Mutations in an antibody Fv directed at the bacterial protein ParE

A tryptophan near the end of a helix was the most distinctive residue of the site studied on ParE, a bacterial plasmid stabilization protein. Around it lay tyrosines, threonines, an aspartate and several arginines. All structures and outcomes described here were predicted by a structural model and remain unverified by experiment.

The target sequence was: MTAYGLSLAAEDDLRGIWRYTYDTWGAEQADKYFDQIEACCDAVGAGRARYKSFSALPDGVQIHRCERHYIVWLVGERPIIIAILHERMDFVQRLKDRF

The starting Fv was: VH: QVQLVQSGAEVKKPGSSVKVSCKASGGTFYEHVFSWVRQAPGQGLEWMGWIGPMLNKPNYAQKFQGRVIITADESSNTAYMELNSLKSEDTAVYYCAKIAIYDYSSSYGESVRAFDIWGQGTMVTVSS VL: DIVLTQTPLSLPVSLGDQASISCRSSQSLLHSDGNTYLHWYLQKPGQSPKLLIYKVSNRFSGVPDRFSGSGSGTDFTLKISRVEAEDLGVYFCSQVDESRKYTFGAGTKLELK

Modelled complex:
Amino acid sequence: MTAYGLSLAAEDDLRGIWRYTYDTWGAEQADKYFDQIEACCDAVGAGRARYKSFSALPDGVQIHRCERHYIVWLVGERPIIIAILHERMDFVQRLKDRF
Amino acid sequence: QVQLVQSGAEVKKPGSSVKVSCKASGGTFYEHVFSWVRQAPGQGLEWMGWIGPMLNKPNYAQKFQGRVIITADESSNTAYMELNSLKSEDTAVYYCAKIAIYDYSSSYGESVRAFDIWGQGTMVTVSS
Amino acid sequence: DIVLTQTPLSLPVSLGDQASISCRSSQSLLHSDGNTYLHWYLQKPGQSPKLLIYKVSNRFSGVPDRFSGSGSGTDFTLKISRVEAEDLGVYFCSQVDESRKYTFGAGTKLELK
């Protein structure tokens, strides 16, 4: 059991990132980027990630910038990552159905 | 419907540089791949390189390696191509184009890798 | 670099003729993923190129069924069953290789006799 959970929606986000990066640049570049995302997820699970809260997000939701994506999670003893969104996405719109 | 609008024509002296812009609208910029292709007067098409904005990492044609810089600015939904050390043989129309990675009309997203949307072109003239 | 050789370079036709344009590659275009990324573009006078056929034989959206593509390996053909005035222009084949780099053929100008 990892130190964090992934919602089904966050798994879909990660799958989309993998497909785009693999198909665009190939396996080497995709592997490097996913190692970085996984390291950020591990840091979230260990409580080591620097985080922010936005006033437009519900209480108990935190975010961390990981390279060109934001990792979004529900706080708790075992954080649940609910989204991995590109830095230019409208977070309020993208997150409204994920709580 | 993605639309690509390029910057206006340029006249340059040999040895200088040019930077052509390509503004994308009607889609999600960071999920596309943008390519640059040039055409000298009366000549064929010549691929220069492409960029995927998600990682901001380009792929260049060997001929242009070291002279071309392709970038993407997500804040303005704009791709750029800069060509340095211009010569008279660089006189051409410069096109940006979007690469269709997949055919999303299929349930599995069949791989495509063709230029499906083209900008209007930017004439760059290099003369003394 | 994969070289694409188009023949003929100029193809004079009368309206209503059949037309056939060849594209031959310096090596097989069959990719390790099983696809053949051989594409055809049409550039009408004064216009940007437009995608016509992708992956050998697939007509792009809005392309009339008088256009057809065929071939495999190194030899590819674009056919126009009945040439119309709007078909005049320069036809380019293109490919993308395993390193995701592109090349184009030199073009075939379809023009009236």
């Amino acid at each position: 059991m990892t130190a964090y959970g992934l919602s089904l929606a966050a798994e879909d986000d990660l799958r989309g990132i993998w497909r785009y990066t693999y198909d665009t640049w190939g396996a080497e570049q995709a592997d490097k980027y996913f190692d970085q995302i996984e390291a950020c997820c591990d840091a979230v699970g260990a409580g080591r990630a620097r985080y922010k809260s936005f006033s437009a997000l519900p209480d108990g939701v935190q975010i961390h910038r990981c390279e060109r994506h934001y990792i979004v999670w529900l706080v708790g003893e075992r954080p649940i990552i609910i989204a991995i969104l590109h830095e230019r996405m409208d977070f309020v719109q993208r997150l409204k159905d994920r709580f | 419907q993605v639309q690509l609008v390029q910057s206006g024509a340029e006249v340059k002296k040999p040895g200088s540089s040019v930077k052509v812009s390509c503004k994308a609208s009607g889609g999600t910029f960071y999920e596309h791949v943008f390519s640059w292709v040039r055409q000298a007067p009366g000549q064929g098409l010549e691929w220069m390189g492409w960029i995927g904005p998600m990682l901001n990492k380009p792929n260049y044609a060997q001929k242009f390696q070291g002279r071309v810089i392709i970038t993407a600015d997500e804040s303005s939904n704009t791709a750029y191509m800069e060509l340095n050390s211009l010569k008279s043989e660089d006189t051409a129309v410069y096109y940006c184009a979007k690469i269709a990675i997949y055919d999303y009309s299929s349930s599995y997203g069949e791989s495509v890798r063709a230029f499906d949307i083209w900008g209007q072109g930017t004439m760059v003239t290099v003369s003394s | 670099d994969i070289v694409l050789t188009q023949t003929p370079l100029s193809l004079p036709v009368s309206l209503g003729d059949q037309a056939s344009i060849s594209c031959r590659s310096s090596q097989s275009l069959l990719h390790s993923d099983g696809n053949t990324y051989l594409h055809w573009y049409l550039q009408k006078p004064g216009q940007s190129p437009k995608l016509l056929i992708y992956k050998v034989s697939n007509r792009f959206s809005g392309v009339p069924d008088r256009f057809s593509g065929s071939g495999s390996g190194t030899d590819f053909t674009l056919k126009i069953s009945r040439v119309e005035a709007e078909d005049l222009g320069v036809y380019f084949c293109s490919q993308v290789d395993e390193s995701r780099k592109y090349t184009f053929g030199a073009g075939t100008k379809l023009e009236l006799k």

Numbering runs sequentially along each chain and follows no antibody scheme. Binder residues are marked heavy or light, and all others belong to ParE. Each trial made one mutation in the parent, the best design up to that point.

The first trial, heavy Y102K, replaced a CDR-H3 tyrosine that lay against Arg19 and Asp23 and hydrogen bonded to the latter. The mutation could be regarded as an upgrade to predicted binding, and it was carried forward. The lysine formed a salt bridge with Asp23, while heavy Val33 and heavy Ile101 gained contacts with Thr24 and Asp23, respectively. Pairing a positive charge with the aspartate probably helped.

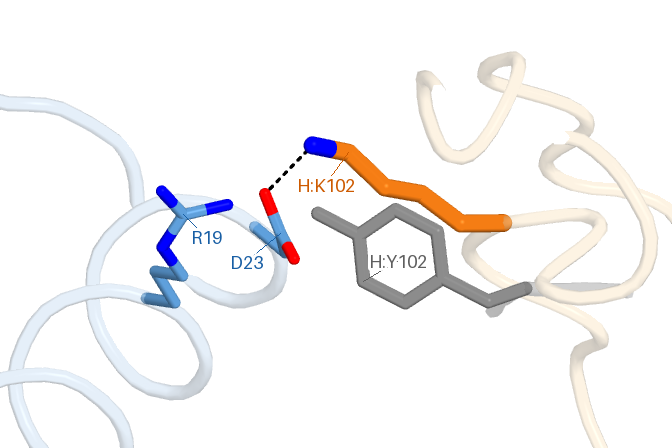
Heavy Y102K beside Arg19 and Asp23, with the old side chain in gray, the new one in orange and target residues in blue. These views use one predicted model apiece and draw its polar contacts as dashes; the text goes by what most predictions agree on, which may be fewer bonds.

Heavy Y104K altered another CDR-H3 tyrosine that hydrogen bonded to Asp23. With it present, the modelled hold on ParE was about the same, and the parent was retained. The lysine found no stable partner, suggesting that the hydrogen bond was dispensable and that a second positive charge added little.

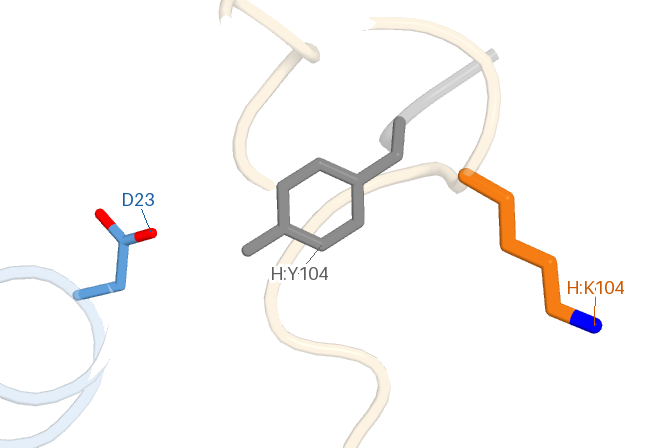
Heavy Y104K near Asp23.

Heavy L55Y changed a CDR-H2 leucine nestled among Thr21, Trp25, Gln29 and Tyr33. Predicted binding deteriorated sharply, and the mutation was discarded. No reliable complex emerged, perhaps because the space could not accommodate a large ring with a polar tip.

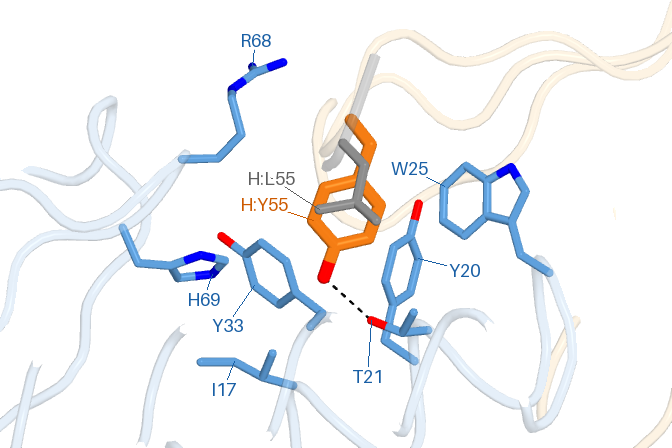
Heavy L55Y among Thr21, Trp25, Tyr33 and neighbouring target residues.

Heavy N56G removed the adjacent side chain, which only grazed Arg68. The computed affinity trailed that of the parent, which was kept. Glycine also grazed Arg68, the backbone of heavy Leu55 gained a hydrogen bond to it, and heavy Lys57 traded packing on Gln29 for a hydrogen bond. These changes did not explain the loss, although glycine may have loosened the loop.

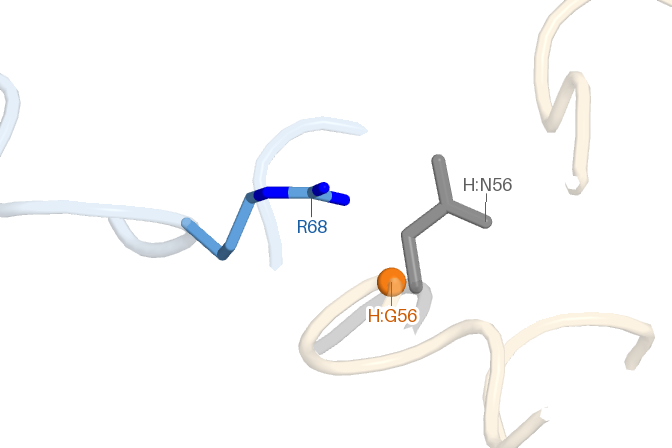
Heavy N56G near Arg68.

Heavy M54H replaced a CDR-H2 methionine that rested on Tyr20 and His69 and made backbone hydrogen bonds to Arg68 and His86. It was predicted to render the binder far less potent and was rejected. The model could not place the Fv with confidence. A rigid, polar imidazole was presumably a poor substitute for a flexible, hydrophobic chain between aromatic rings.

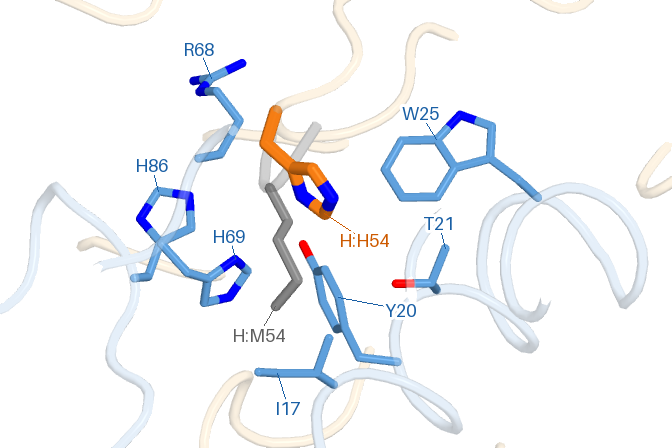
Heavy M54H with Tyr20, Arg68, His69, His86 and nearby target residues.

Light R100K exchanged a CDR-L3 arginine that lay on Thr24 and Trp25 and hydrogen bonded to the backbone of Asp23. It amounted to a neutral mutation for predicted binding and was not adopted. Lysine lost the hydrogen bond but kept both packing contacts, so another long, basic side chain seemed sufficient.

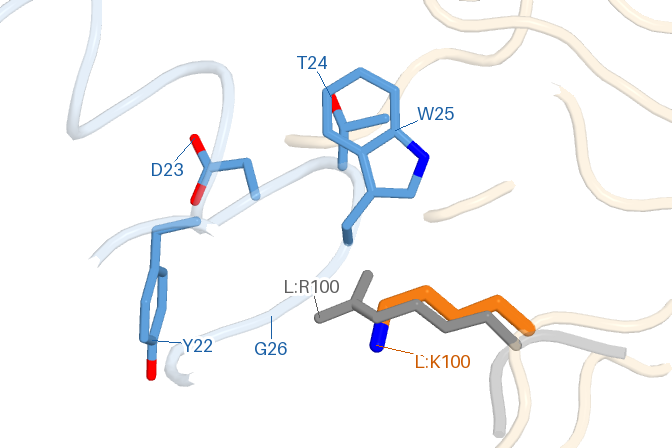
Light R100K beside Asp23, Thr24 and Trp25.

Light R100S shortened the same arginine. With serine there, the expected grip weakened greatly, and the parent stood. No dependable binding mode was found. Given the lysine result, the position probably needed reach to Trp25, positive charge near the carbonyls at the helix end, or both.

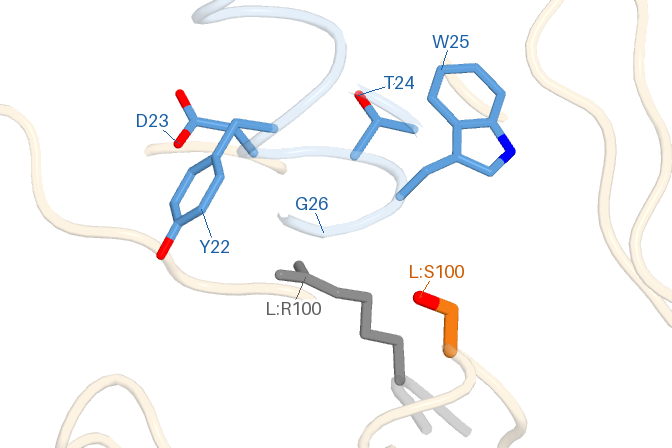
Light R100S with the target segment from Tyr22 to Gly26.

Heavy V33L enlarged a CDR-H1 valine in contact with Thr24. Modelled binding fell steeply, and the valine was kept. The complex was no longer confidently predicted, possibly because the longer leucine crowded the target helix.

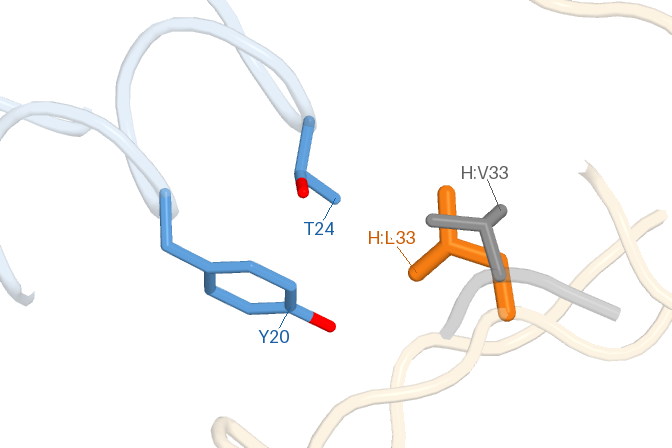
Heavy V33L near Tyr20 and Thr24.

Heavy G52S added a side chain where CDR-H2 passed lightly over Tyr20, Thr24 and Trp25. Its predicted affinity fell below the parent's, and it was set aside. Serine hydrogen bonded to Tyr20, but heavy Tyr30 and heavy His32 lost their backbone bonds to that residue, and heavy Val33 left Thr24. Even a small addition appeared to displace CDR-H1.

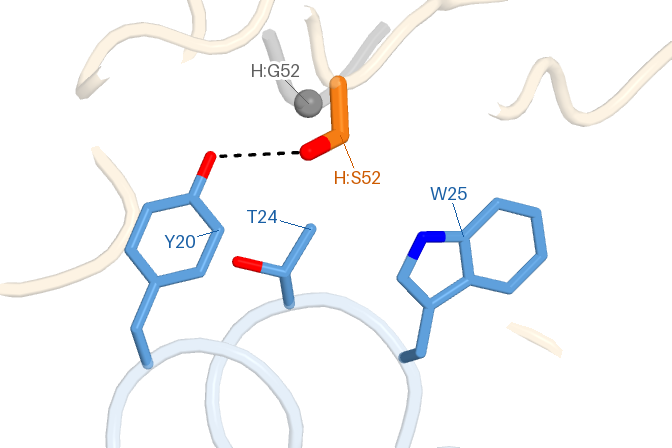
Heavy G52S facing Tyr20, Thr24 and Trp25.

Heavy Y30P replaced a CDR-H1 tyrosine that covered His86 and Met89 and made a backbone hydrogen bond to Tyr20. The model suggested a much less potent binder, and the mutation was dropped. No credible arrangement of the complex remained. Proline removed the aromatic surface and constrained the backbone, and either could have been responsible.

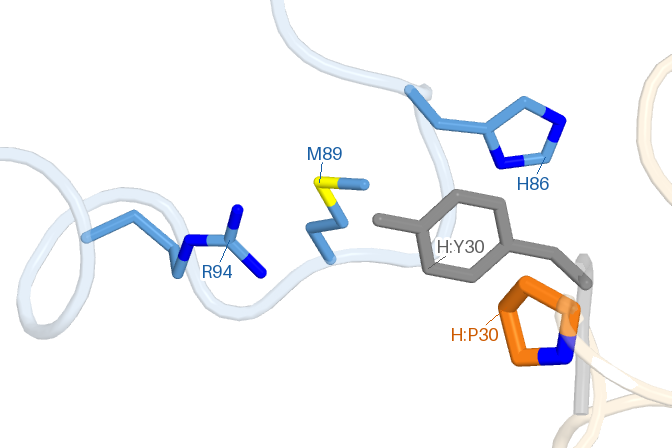
Heavy Y30P near His86, Met89 and Arg94.

Heavy L55F returned to the leucine among Thr21, Trp25, Gln29 and Tyr33. It counted as a downgrade to predicted binding and was not kept. Phenylalanine reached Arg68 but lost Gln29, heavy Met54 lost its bond to His86, and heavy Arg113 replaced heavy Lys102 in the salt bridge to Asp23. As with tyrosine, the ring was probably too bulky, here shifting the interface.

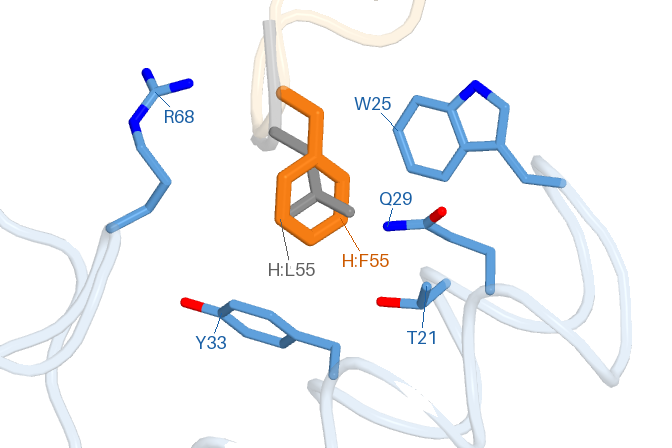
Heavy L55F among Thr21, Trp25, Gln29, Tyr33 and Arg68.

Heavy V112T changed a CDR-H3 valine with no persistent target contact. With threonine in place, the computed hold tightened, and this design became the parent. Threonine made no steady contact either, but heavy Ile101 gained packing on Tyr20 and heavy Ser111 hydrogen bonded to Asp23. Heavy Lys102 lost its salt bridge, and heavy Tyr30 its bond to Tyr20. The benefit was presumably indirect, through the conformation of the loop.

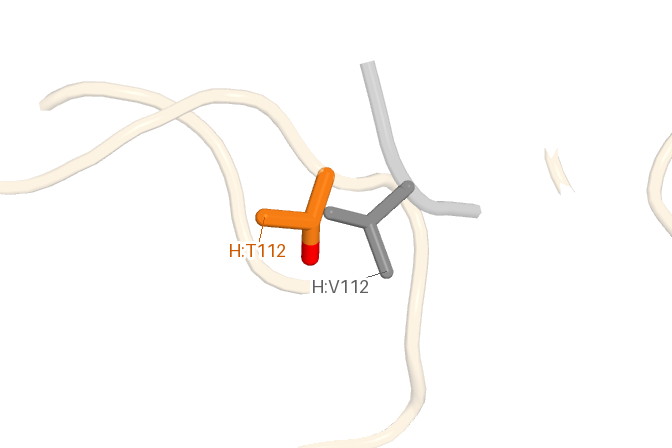
Heavy V112T, with no target residue close enough to be drawn.

Heavy L55V shortened the leucine, which still touched the same target residues. Predicted binding declined, and leucine was retained. Valine reached only Trp25. Together with the aromatic substitutions, this suggested a pocket that leucine filled, valine underfilled and rings overfilled.

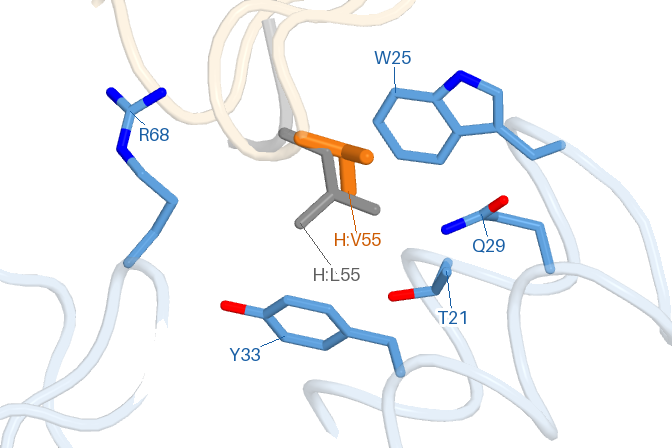
Heavy L55V with Thr21, Trp25, Gln29, Tyr33 and Arg68.

Heavy P53I replaced a CDR-H2 proline that just brushed Tyr20 and Arg68. The modelled affinity far exceeded the parent's, and the mutation was carried forward. The backbone of heavy Ile53 hydrogen bonded to Arg68, heavy Met54 gained Trp25 and heavy Tyr30 gained Arg88, although heavy Leu55 left Thr21. Heavy Glu31 took over the backbone bond to Tyr20 from heavy His32. Releasing the proline constraint may have let the loop settle more closely, though the bond to Arg68 was unlikely to be the whole reason, since proline had formed one in the L55V variant.

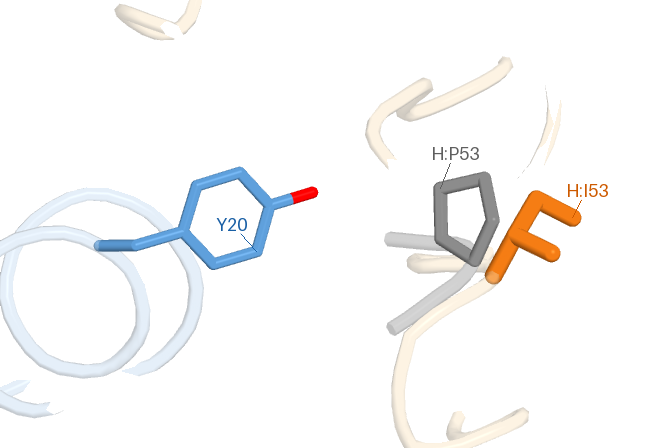
Heavy P53I beside Tyr20.

Heavy R113K exchanged a CDR-H3 arginine that now formed a salt bridge with Asp23. It was expected to make the binder much less potent and was rejected. Lysine touched Asp23 without bridging to it, and heavy Met54 lost its contacts with Trp25 and Arg68. Charge alone seemed insufficient without the reach and forked geometry of the guanidinium group.

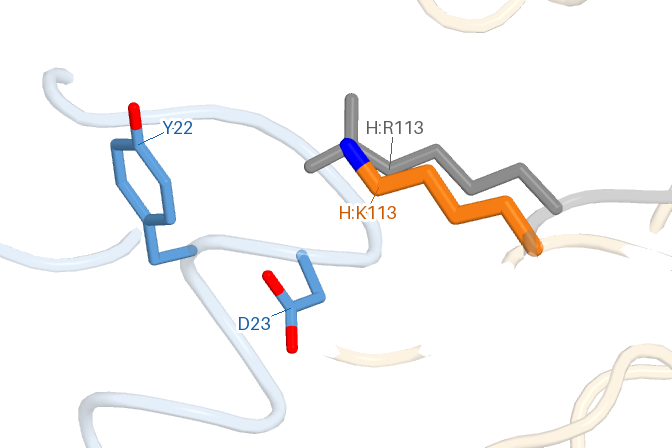
Heavy R113K near Tyr22 and Asp23.

Heavy Y30F removed the hydroxyl from the tyrosine lying on His86, Arg88 and Met89. This was a neutral change for predicted binding, and the parent remained. Phenylalanine kept the same contacts, implying that the ring did the work.

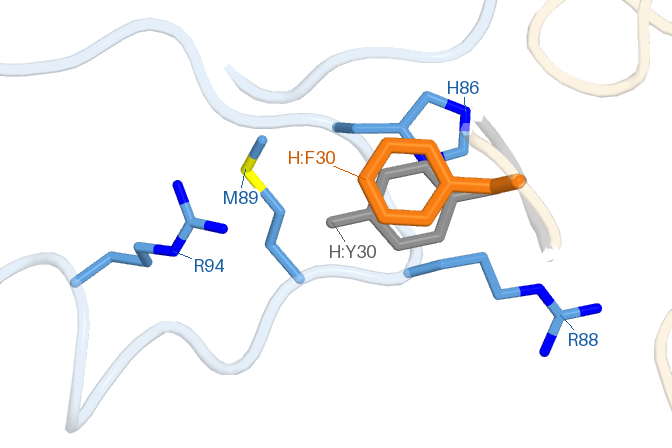
Heavy Y30F against His86, Arg88, Met89 and Arg94.

Heavy S105T added a methyl group to a CDR-H3 serine in marginal contact with Met89 and Arg94. With it, the expected hold was essentially unchanged, and serine was kept. Threonine packed against Arg94, apparently too peripheral a contact to matter.

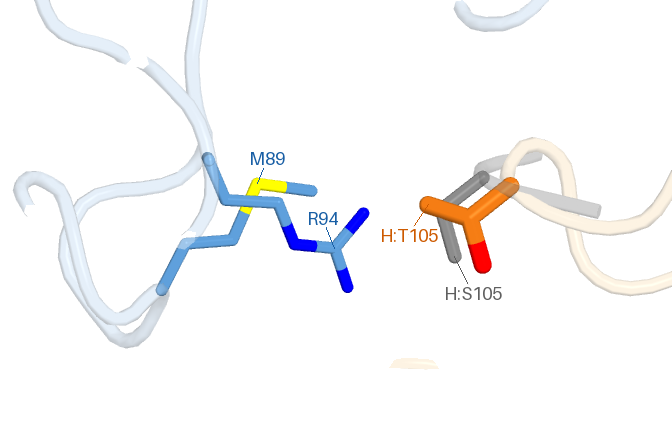
Heavy S105T near Met89 and Arg94.

Heavy S105Y put a much larger residue in place of the same serine. Computed binding remained comparable, and the parent again stood. Tyrosine lay on both Met89 and Arg94, while light Arg100 lost its packing on Trp25. This edge of the site seemed to tolerate bulk without rewarding it.

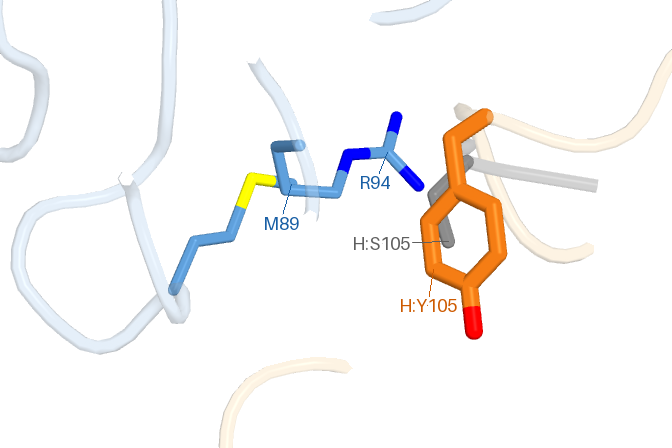
Heavy S105Y near Met89 and Arg94.

The best design combined heavy Y102K, V112T and P53I. It was predicted to bind far better than the starting Fv, with a confidently modelled interface.

Its sequence was: VH: QVQLVQSGAEVKKPGSSVKVSCKASGGTFYEHVFSWVRQAPGQGLEWMGWIGIMLNKPNYAQKFQGRVIITADESSNTAYMELNSLKSEDTAVYYCAKIAIKDYSSSYGESTRAFDIWGQGTMVTVSS VL: DIVLTQTPLSLPVSLGDQASISCRSSQSLLHSDGNTYLHWYLQKPGQSPKLLIYKVSNRFSGVPDRFSGSGSGTDFTLKISRVEAEDLGVYFCSQVDESRKYTFGAGTKLELK

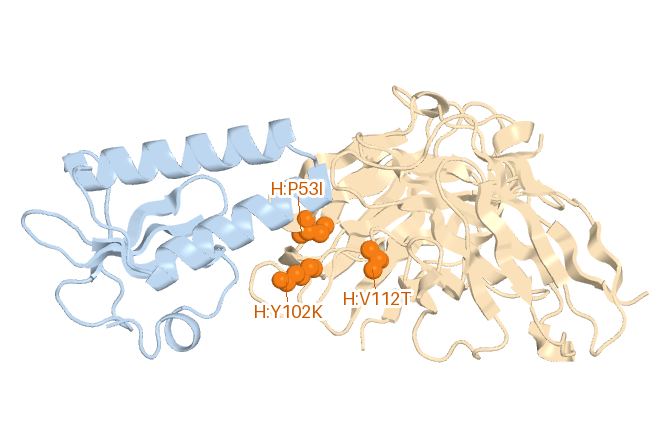
The final complex, with ParE in pale blue, the Fv in pale orange and side chains differing from the start as orange spheres.

Overall, the predictions favored a closely fitted hydrophobic surface around Tyr20, Thr24 and Trp25. This meant valine at heavy 33, glycine at heavy 52, isoleucine over proline at heavy 53, methionine at heavy 54 and leucine at heavy 55, followed by asparagine rather than glycine. Heavy Trp50 and heavy Lys57 also lay on Trp25, and heavy Glu74 paired with Arg68 and Arg88, but these were never varied. Heavy Tyr104 ended up packed against Gly16, Ile17, Tyr20 and Met89, a setting in which it was not retested.

Around this core, the predictions favored an aromatic ring at heavy 30 over His86 and Met89, and arginine or lysine at light 100 beside Trp25. Asp23 was best met by arginine at heavy 113, with lysine at heavy 102 and threonine at heavy 112 preferred even though neither held a steady contact in the end. The changes to avoid were extra bulk at heavy 33, 52 or 55, histidine at heavy 54, proline at heavy 30, and shorter side chains at heavy 55, heavy 113 or light 100. Added contact near Arg94 brought no predicted gain.